Scientist: The target is a bacterial helix-turn-helix transcriptional regulator: MSKPIPRECSIADALDLVGERWTLLVVRELSHGVRRFDQIVRNTGTSRDILTVRLRKLEAVGAVRRELYSTRPPRYEYHLTPAGAELCDVLITLMQWGDKHLNPEDPPLRWQHSCGNTLEPEVVCRHCGEKAREGAHSPSGRGALTEPVRVGES

The starting design is an 89-residue minibinder: SILDDLEFDGEEQELDFEINGIPMSLMYFPDPDDPDKNYFIALVKDDDGNFYPFTISASKYEELKALLNRAAEENYSVEEIKAALAALQ

Predicted complex (target, then binder):
Amino acid sequence: MSKPIPRECSIADALDLVGERWTLLVVRELSHGVRRFDQIVRNTGTSRDILTVRLRKLEAVGAVRRELYSTRPPRYEYHLTPAGAELCDVLITLMQWGDKHLNPEDPPLRWQHSCGNTLEPEVVCRHCGEKAREGAHSPSGRGALTEPVRVGES
Amino acid sequence: SILDDLEFDGEEQELDFEINGIPMSLMYFPDPDDPDKNYFIALVKDDDGNFYPFTISASKYEELKALLNRAAEENYSVEEIKAALAALQ
């Protein structure tokens, strides 16, 4: 029996980048203002060879840039680009889920928001303000299901 | 030599270069407690965009330079560079 062909999906494409171990924690460090390679290693607990590859992959897709701060010898600091900074919204949502379901008694980190409250993020449709999960319907495009999956199919 | 601009002054460094059009990086990491543990990470990018890191003791710096010069002179492929770096690890 042949294996089914996976549905096309931008989530799957994003996971080819951010689904590798450590990658989102590297983005977290950069979002907190950590810029130097050794500091990122210490704060994430990854190895230097892994971090090297993660940073280069993030740079290759335009999520991270290097900034030269010494030319002789050459030394770099790492920064999120505007595209990479959009992953911070993913991190904030992921943290909220982890706080609620994995650390309900004592979340390890809280953020204040400029509105004066502890940050409580919500994903909404920008057109109407309703929760995105509650109002989303009628998927379309090449990644949409065309027929219900049946037991025993291939 | 490609590596002549490196300075081993107790601080990390990161140098990008190419060997016959093959993108590479060399990163230097001094050990804050023991200079005998200083090391490099050599990074090779292949034609598919994959990155391959190799950890090389800084005590092998002259061997690394000779390897990279030979790779350039003899027109090594990506796979030959990877194999040579792996042997140096």
């Amino acid at each position: 029996m042949s294996k089914p062909i996976p549905r096309e999906c931008s989530i799957a494409d994003a996971l080819d980048l951010v689904g590798e171990r450590w990658t989102l924690l590297v983005v977290r460090e950069l979002s907190h203002g950590v810029r130097r390679f050794d500091q990122i290693v210490r704060n994430t607990g990854t190895s230097r060879d892994i971090l090297t590859v993660r940073l280069r992959k993030l740079e290759a897709v335009g999520a991270v840039r290097r900034e030269l701060y010494s030319t002789r010898p050459p030394r770099y600091e790492y920064h999120l680009t505007p595209a990479g900074a959009e992953l911070c919204d993913v991190l904030i949502t992921l943290m909220q889920w982890g706080d609620k379901h994995l650390n309900p008694e004592d979340p390890p980190l809280r953020w204040q928001h400029s509105c004066g409250n502890t940050l409580e993020p919500e994903v909404v449709c920008r057109h109407c303000g309703e929760k995105a999960r509650e109002g989303a319907h009628s998927p379309s495009g090449r990644g949409a299901l065309t027929e219900p999956v049946r037991v025993g199919e291939s | 030599s490609i590596l002549d601009d490196l300075e081993f002054d107790g601080e990390e460094q990161e140098l990008d270069f190419e060997i016959n059009g093959i993108p590479m990086s060399l990163m230097y990491f001094p050990d804050p407690d023991d200079p005998d543990k200083n090391y490099f990470i050599a990074l090779v990018k292949d034609d598919d965009g994959n990155f391959y890191p190799f950890t090389i003791s800084a005590s092998k710096y002259e061997e690394l330079k000779a390897l990279l010069n030979r790779a350039a002179e003899e027109n090594y492929s990506v796979e030959e560079i990877k194999a040579a770096l792996a042997a140096l690890q």

Where do they meet?

Colleague: The binder's four strands and a nearby loop cover a site rich in arginine. The target contributes F37, D38, R48, D49, T52, V53, R56 and K57 from helices, R66, R75, Y76 and Y78 from strands, and R72, P73 and P74 from a loop. No experiments stand behind these structures or binding outcomes; they are all predictions.

Scientist: In the binder's first strand, E14 forms salt bridges with target R56 and R66, touches Y76, and hydrogen-bonds to Y78 and, backbone to backbone, P74. Is the E14M mutant predicted to hold on as well as the starting design?

Colleague: No, less well. Methionine keeps only a contact with target R66, although binder E12 gains a salt bridge to target R48. The likely cost is losing the carboxylate that pairs with the arginines and the tyrosine hydroxyl.

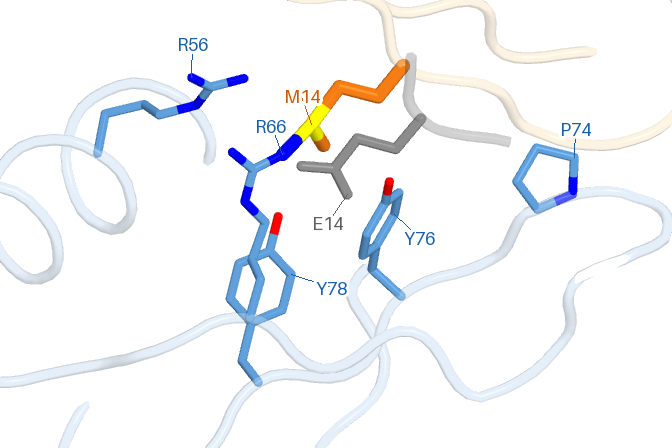
E14M is shown with target R56, R66, P74, Y76 and Y78, the old side chain in gray, the new in orange and target residues in blue. In every panel, a dashed line is a polar contact in that particular model; a bond that most other predictions lack is treated as absent in the text.

Scientist: Binder S25, in the second strand, hydrogen-bonds to target R56. Does S25A weaken or strengthen the predicted association?

Colleague: It does neither, so serine stays. Alanine has no hydroxyl and only grazes R56, and binder Y39 loses its packing against target R48. The serine's hydrogen bond seems to add little, perhaps because binder E14 and D16 already engage R56.

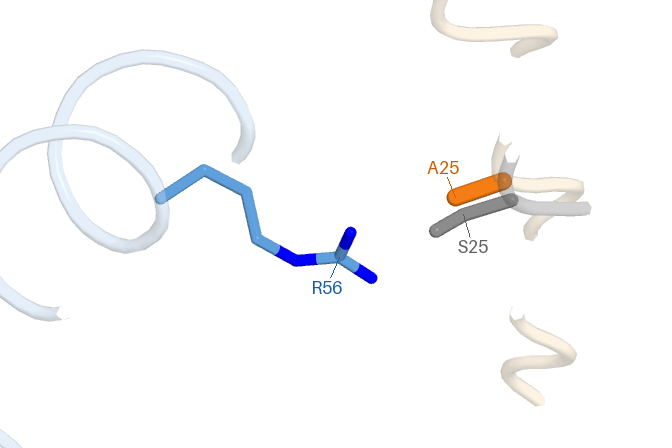
S25A is shown beside target R56.

Scientist: The binder's loop residue D9 forms a salt bridge with target R75. Is D9T modelled as a tighter or a looser binder?

Colleague: Neither, and it isn't kept. Threonine gives up the bridge and just brushes target P73. Binder E7 and L15 lose their contacts with the target's prolines, while Q13 gains one with P74. The bridge appears dispensable.

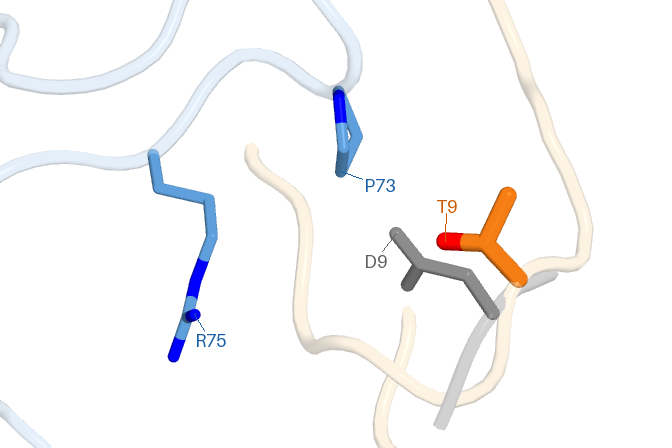
D9T is shown with target P73 and R75.

Scientist: In the same loop, E11 rests against target R75. Could E11G boost binding?

Colleague: No, it is expected to reduce it. Glycine hardly reaches target P73 or R75, binder D9 loses its salt bridge, and binder E7 and L15 come off the prolines. Removing the side chain probably costs packing and makes the loop more flexible.

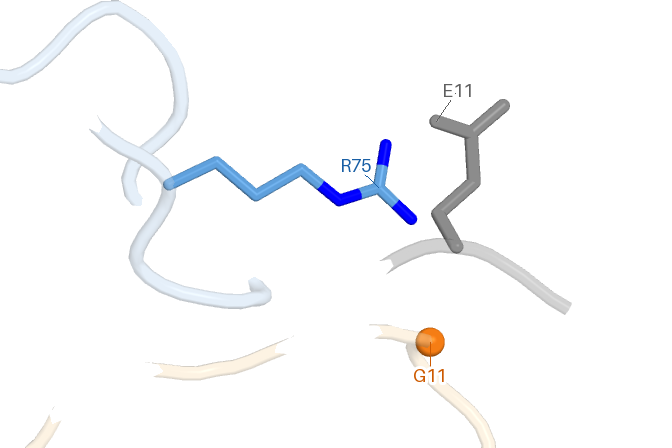
E11G is shown beside target R75.

Scientist: Binder Q13, in the first strand, touches target P73. Is Q13I predicted to be an improvement?

Colleague: Yes, and it becomes the working design. Isoleucine lies against both target P73 and P74. Binder D9 and M27 gain contacts with target P73 and F37 respectively, while binder E7 and Y39 lose their packing. A branched, nonpolar side chain plausibly suits both the strand and the proline rings.

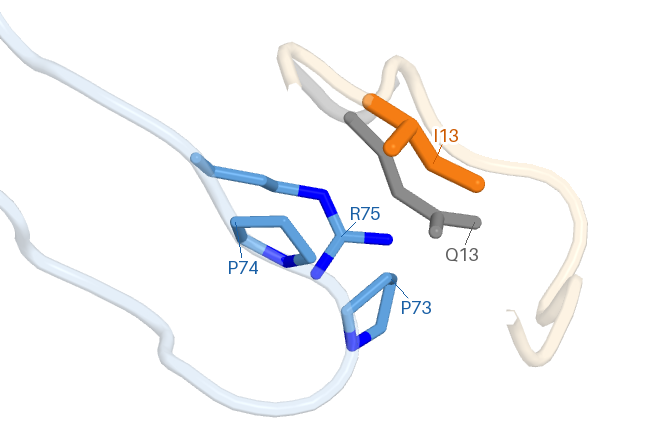
Q13I is shown with target P73, P74 and R75.

Scientist: M27, in the binder's second strand, now sits against target F37 and T52. Is the M27R mutant expected to hold on as well as the working design?

Colleague: No, far less well. Arginine keeps F37 and hydrogen-bonds to target Y78, but leaves T52. Binder I41 picks up T52, and binder Y39 hydrogen-bonds to target R48. Those gains may be outweighed by placing a long, positive side chain against an already positive surface.

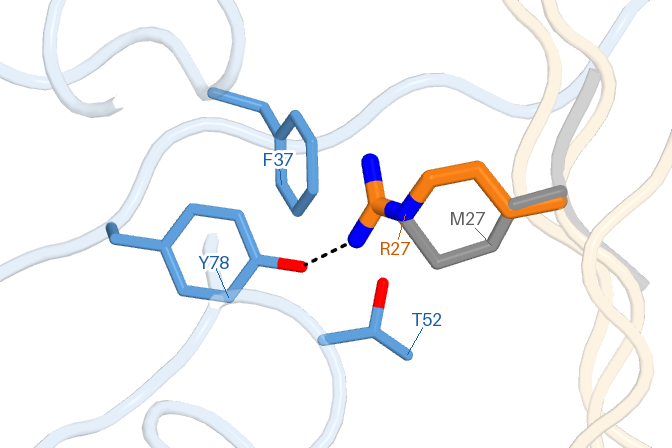
M27R is shown with target F37, T52 and Y78.

Scientist: With I13 in place, binder E14 still bridges target R56 and R66 and contacts P74, Y76 and Y78. Does E14M weaken or strengthen the modelled association here?

Colleague: It weakens it greatly. Methionine touches R66 and Y76 and this time keeps the backbone bond to P74, while binder E11 gains a salt bridge to target R75. That points to the glutamate's own salt bridges and its bond to Y78 as the important losses.

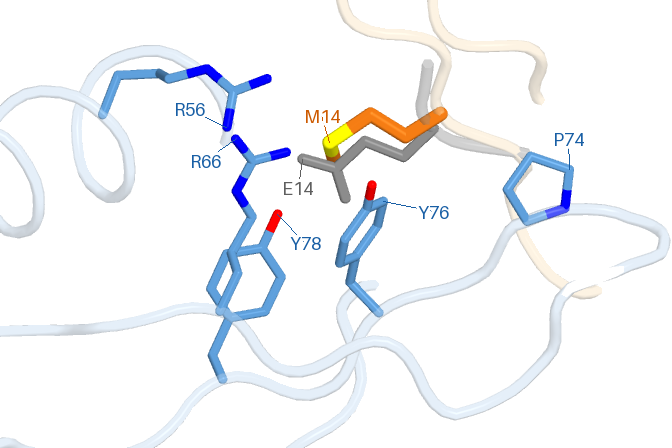
E14M is shown with target R56, R66, P74, Y76 and Y78.

Scientist: The binder's loop residue E12 makes a backbone hydrogen bond to target R75, but sits near target D38, another negative charge. Is E12K predicted to be tighter or looser?

Colleague: Much looser. Lysine keeps the backbone bond and reaches target F37. Binder E11 gains a bridge to R75, and binder D9 leaves target P73. Reversing the charge may ease repulsion from D38 while creating more with the target's arginines, though the contacts don't establish that.

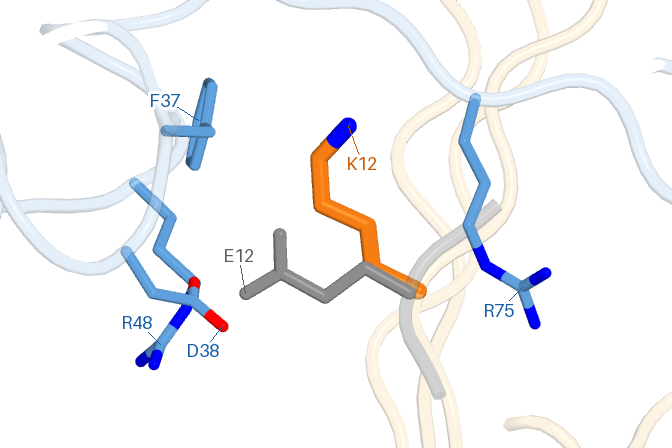
E12K is shown with target F37, D38, R48 and R75.

Scientist: Could E12W boost binding, with a large neutral ring replacing that glutamate near target D38 and R75?

Colleague: No, predicted binding falls sharply. Tryptophan lies against target F37, Y69 and R75 and retains the backbone bond, so the contacts don't explain the drop. Its bulk or the missing charge may be responsible.

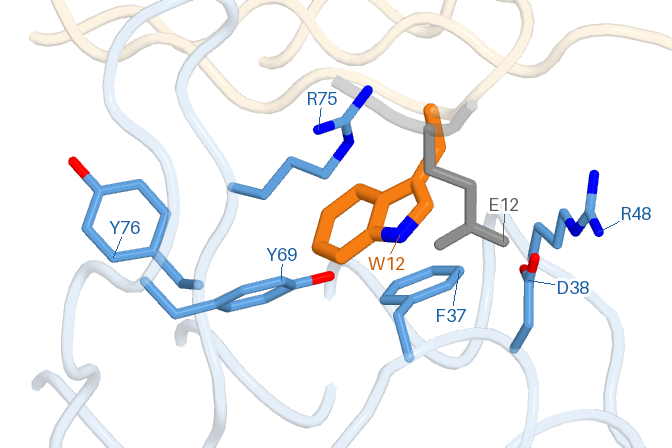
E12W is shown with target F37, D38, R48, Y69, R75 and Y76.

Scientist: What about tryptophan in place of binder E14, the partner of target R56, R66 and Y78? Is E14W predicted to improve on the working design?

Colleague: No, it is a large step backward. The mutant can't be placed reliably on the target, so its contacts are uncertain. As with methionine, losing the carboxylate probably hurts, and the ring may also be hard to accommodate.

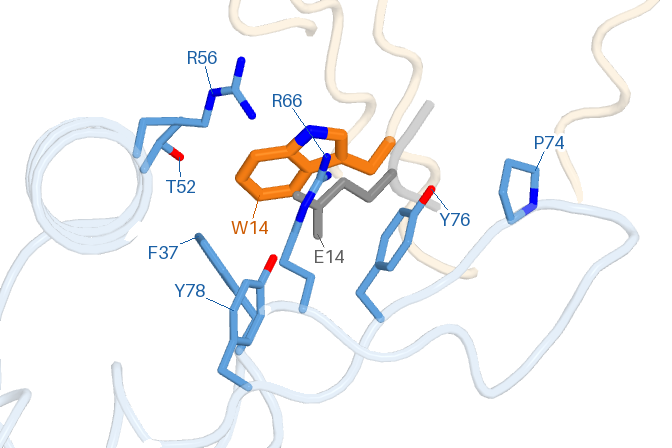
E14W is shown with target residues including R56, R66, P74, Y76 and Y78.

Scientist: Back at binder M27, against target F37 and T52, is the M27Q mutant predicted to hold on as well as before?

Colleague: Yes, and even better, so the working design is now Q13I/M27Q. Glutamine still touches F37 and adds a hydrogen bond to T52. Unlike arginine, it is neutral and close to methionine in size, which likely lets it fit while giving the threonine hydroxyl a partner.

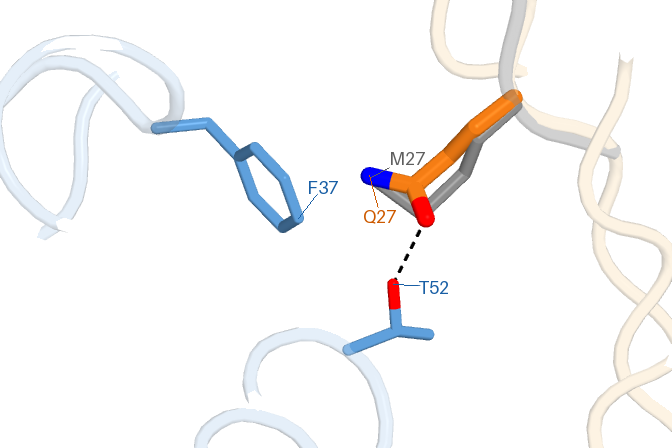
M27Q is shown with target F37 and T52.

Scientist: Binder E12 still lies near target D38, with its backbone bond to R75. Does shortening it with E12D weaken or strengthen the computed association?

Colleague: It weakens it greatly. Aspartate keeps that bond and the nearby like charge, so the contacts offer no explanation. Taken with lysine and tryptophan, this suggests that the position needs glutamate's particular combination of reach and charge.

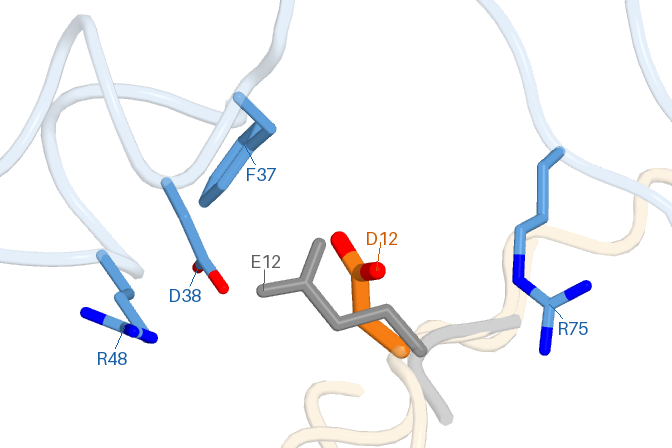
E12D is shown with target F37, D38, R48 and R75.

Scientist: Binder I13 covers target P73 and P74. With Q27 present, is the reversal I13Q expected to be tighter or looser?

Colleague: Much looser, so isoleucine stays. Glutamine touches only P73, and binder D9 loses its contact with that proline, although binder E11 gains a bridge to target R75. This supports the idea that nonpolar packing across the prolines matters.

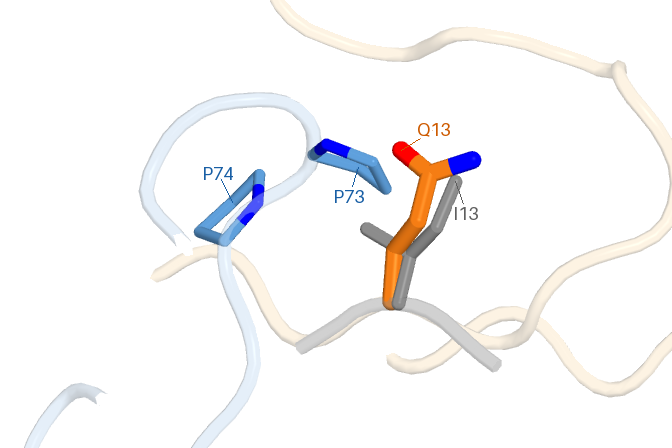
I13Q is shown with target P73 and P74.

Scientist: Y39, in the binder's third strand, only skims target R48. Could Y39E boost binding?

Colleague: Yes, it is predicted to, and the change joins the working design. Glutamate forms a salt bridge with R48. Binder F29 also gains contact with target D38, while binder L43 leaves target T52. The gain probably comes from turning a marginal contact into a charge pair.

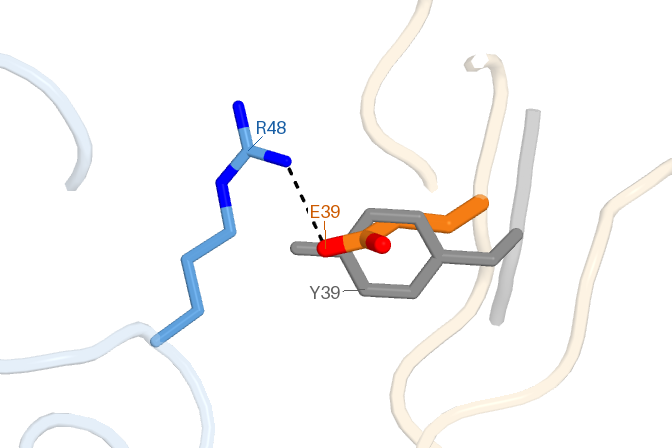
Y39E is shown beside target R48.

Scientist: In the binder's loop, E11 still leans on target R75. Is E11Q predicted to be an improvement?

Colleague: No, it is roughly equal, and glutamate stays. Glutamine rests against R75 too. Given the loss with glycine, having a side chain there seems to matter more than its charge.

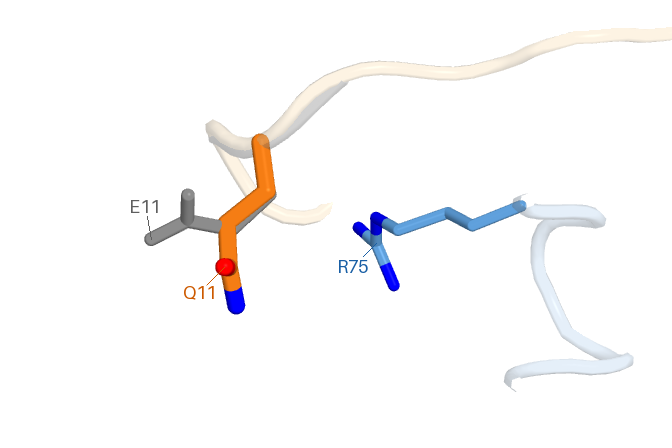
E11Q is shown beside target R75.

Scientist: Which design comes out best overall?

Colleague: Q13I/M27Q/Y39E, which has a confidently modelled interface and is predicted to bind far better than the start: SILDDLEFDGEEIELDFEINGIPMSLQYFPDPDDPDKNEFIALVKDDDGNFYPFTISASKYEELKALLNRAAEENYSVEEIKAALAALQ

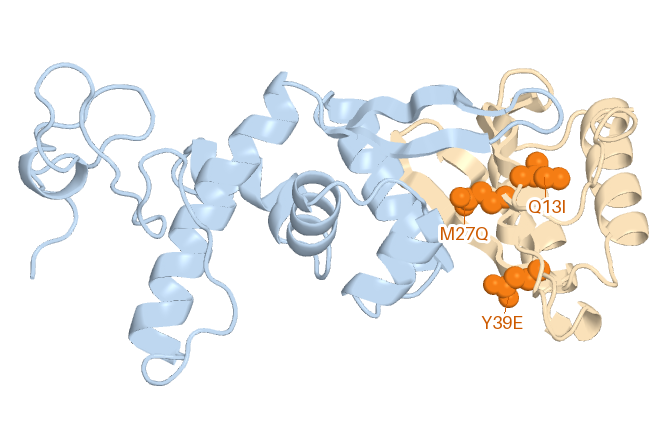
The whole final complex is shown with the target in pale blue, the binder in pale orange and the side chains changed by Q13I/M27Q/Y39E as orange spheres.

Scientist: So what does this target want from a binder?

Colleague: The predictions favor acidic side chains facing its arginines: binder E14 against target R56 and R66, and binder E39 against target R48. They also favor nonpolar isoleucine at binder position 13, over target P73 and P74, and neutral, polar glutamine at 27, beside target F37 and T52. In the binder's loop they prefer glutamate at 12, while 11 takes glutamate or glutamine. Binder D9 and S25 tolerate threonine and alanine respectively. Binder D16 adds salt bridges, and L15, F29, I41, L43, F51 and P53 supply packing, but no mutant tests their importance.

The changes to avoid in the binder are methionine or tryptophan at 14, arginine at 27, glycine at 11, and lysine, tryptophan or even aspartate at 12. On this surface, neither extra contacts nor a conservative substitution guarantees that predicted binding is preserved.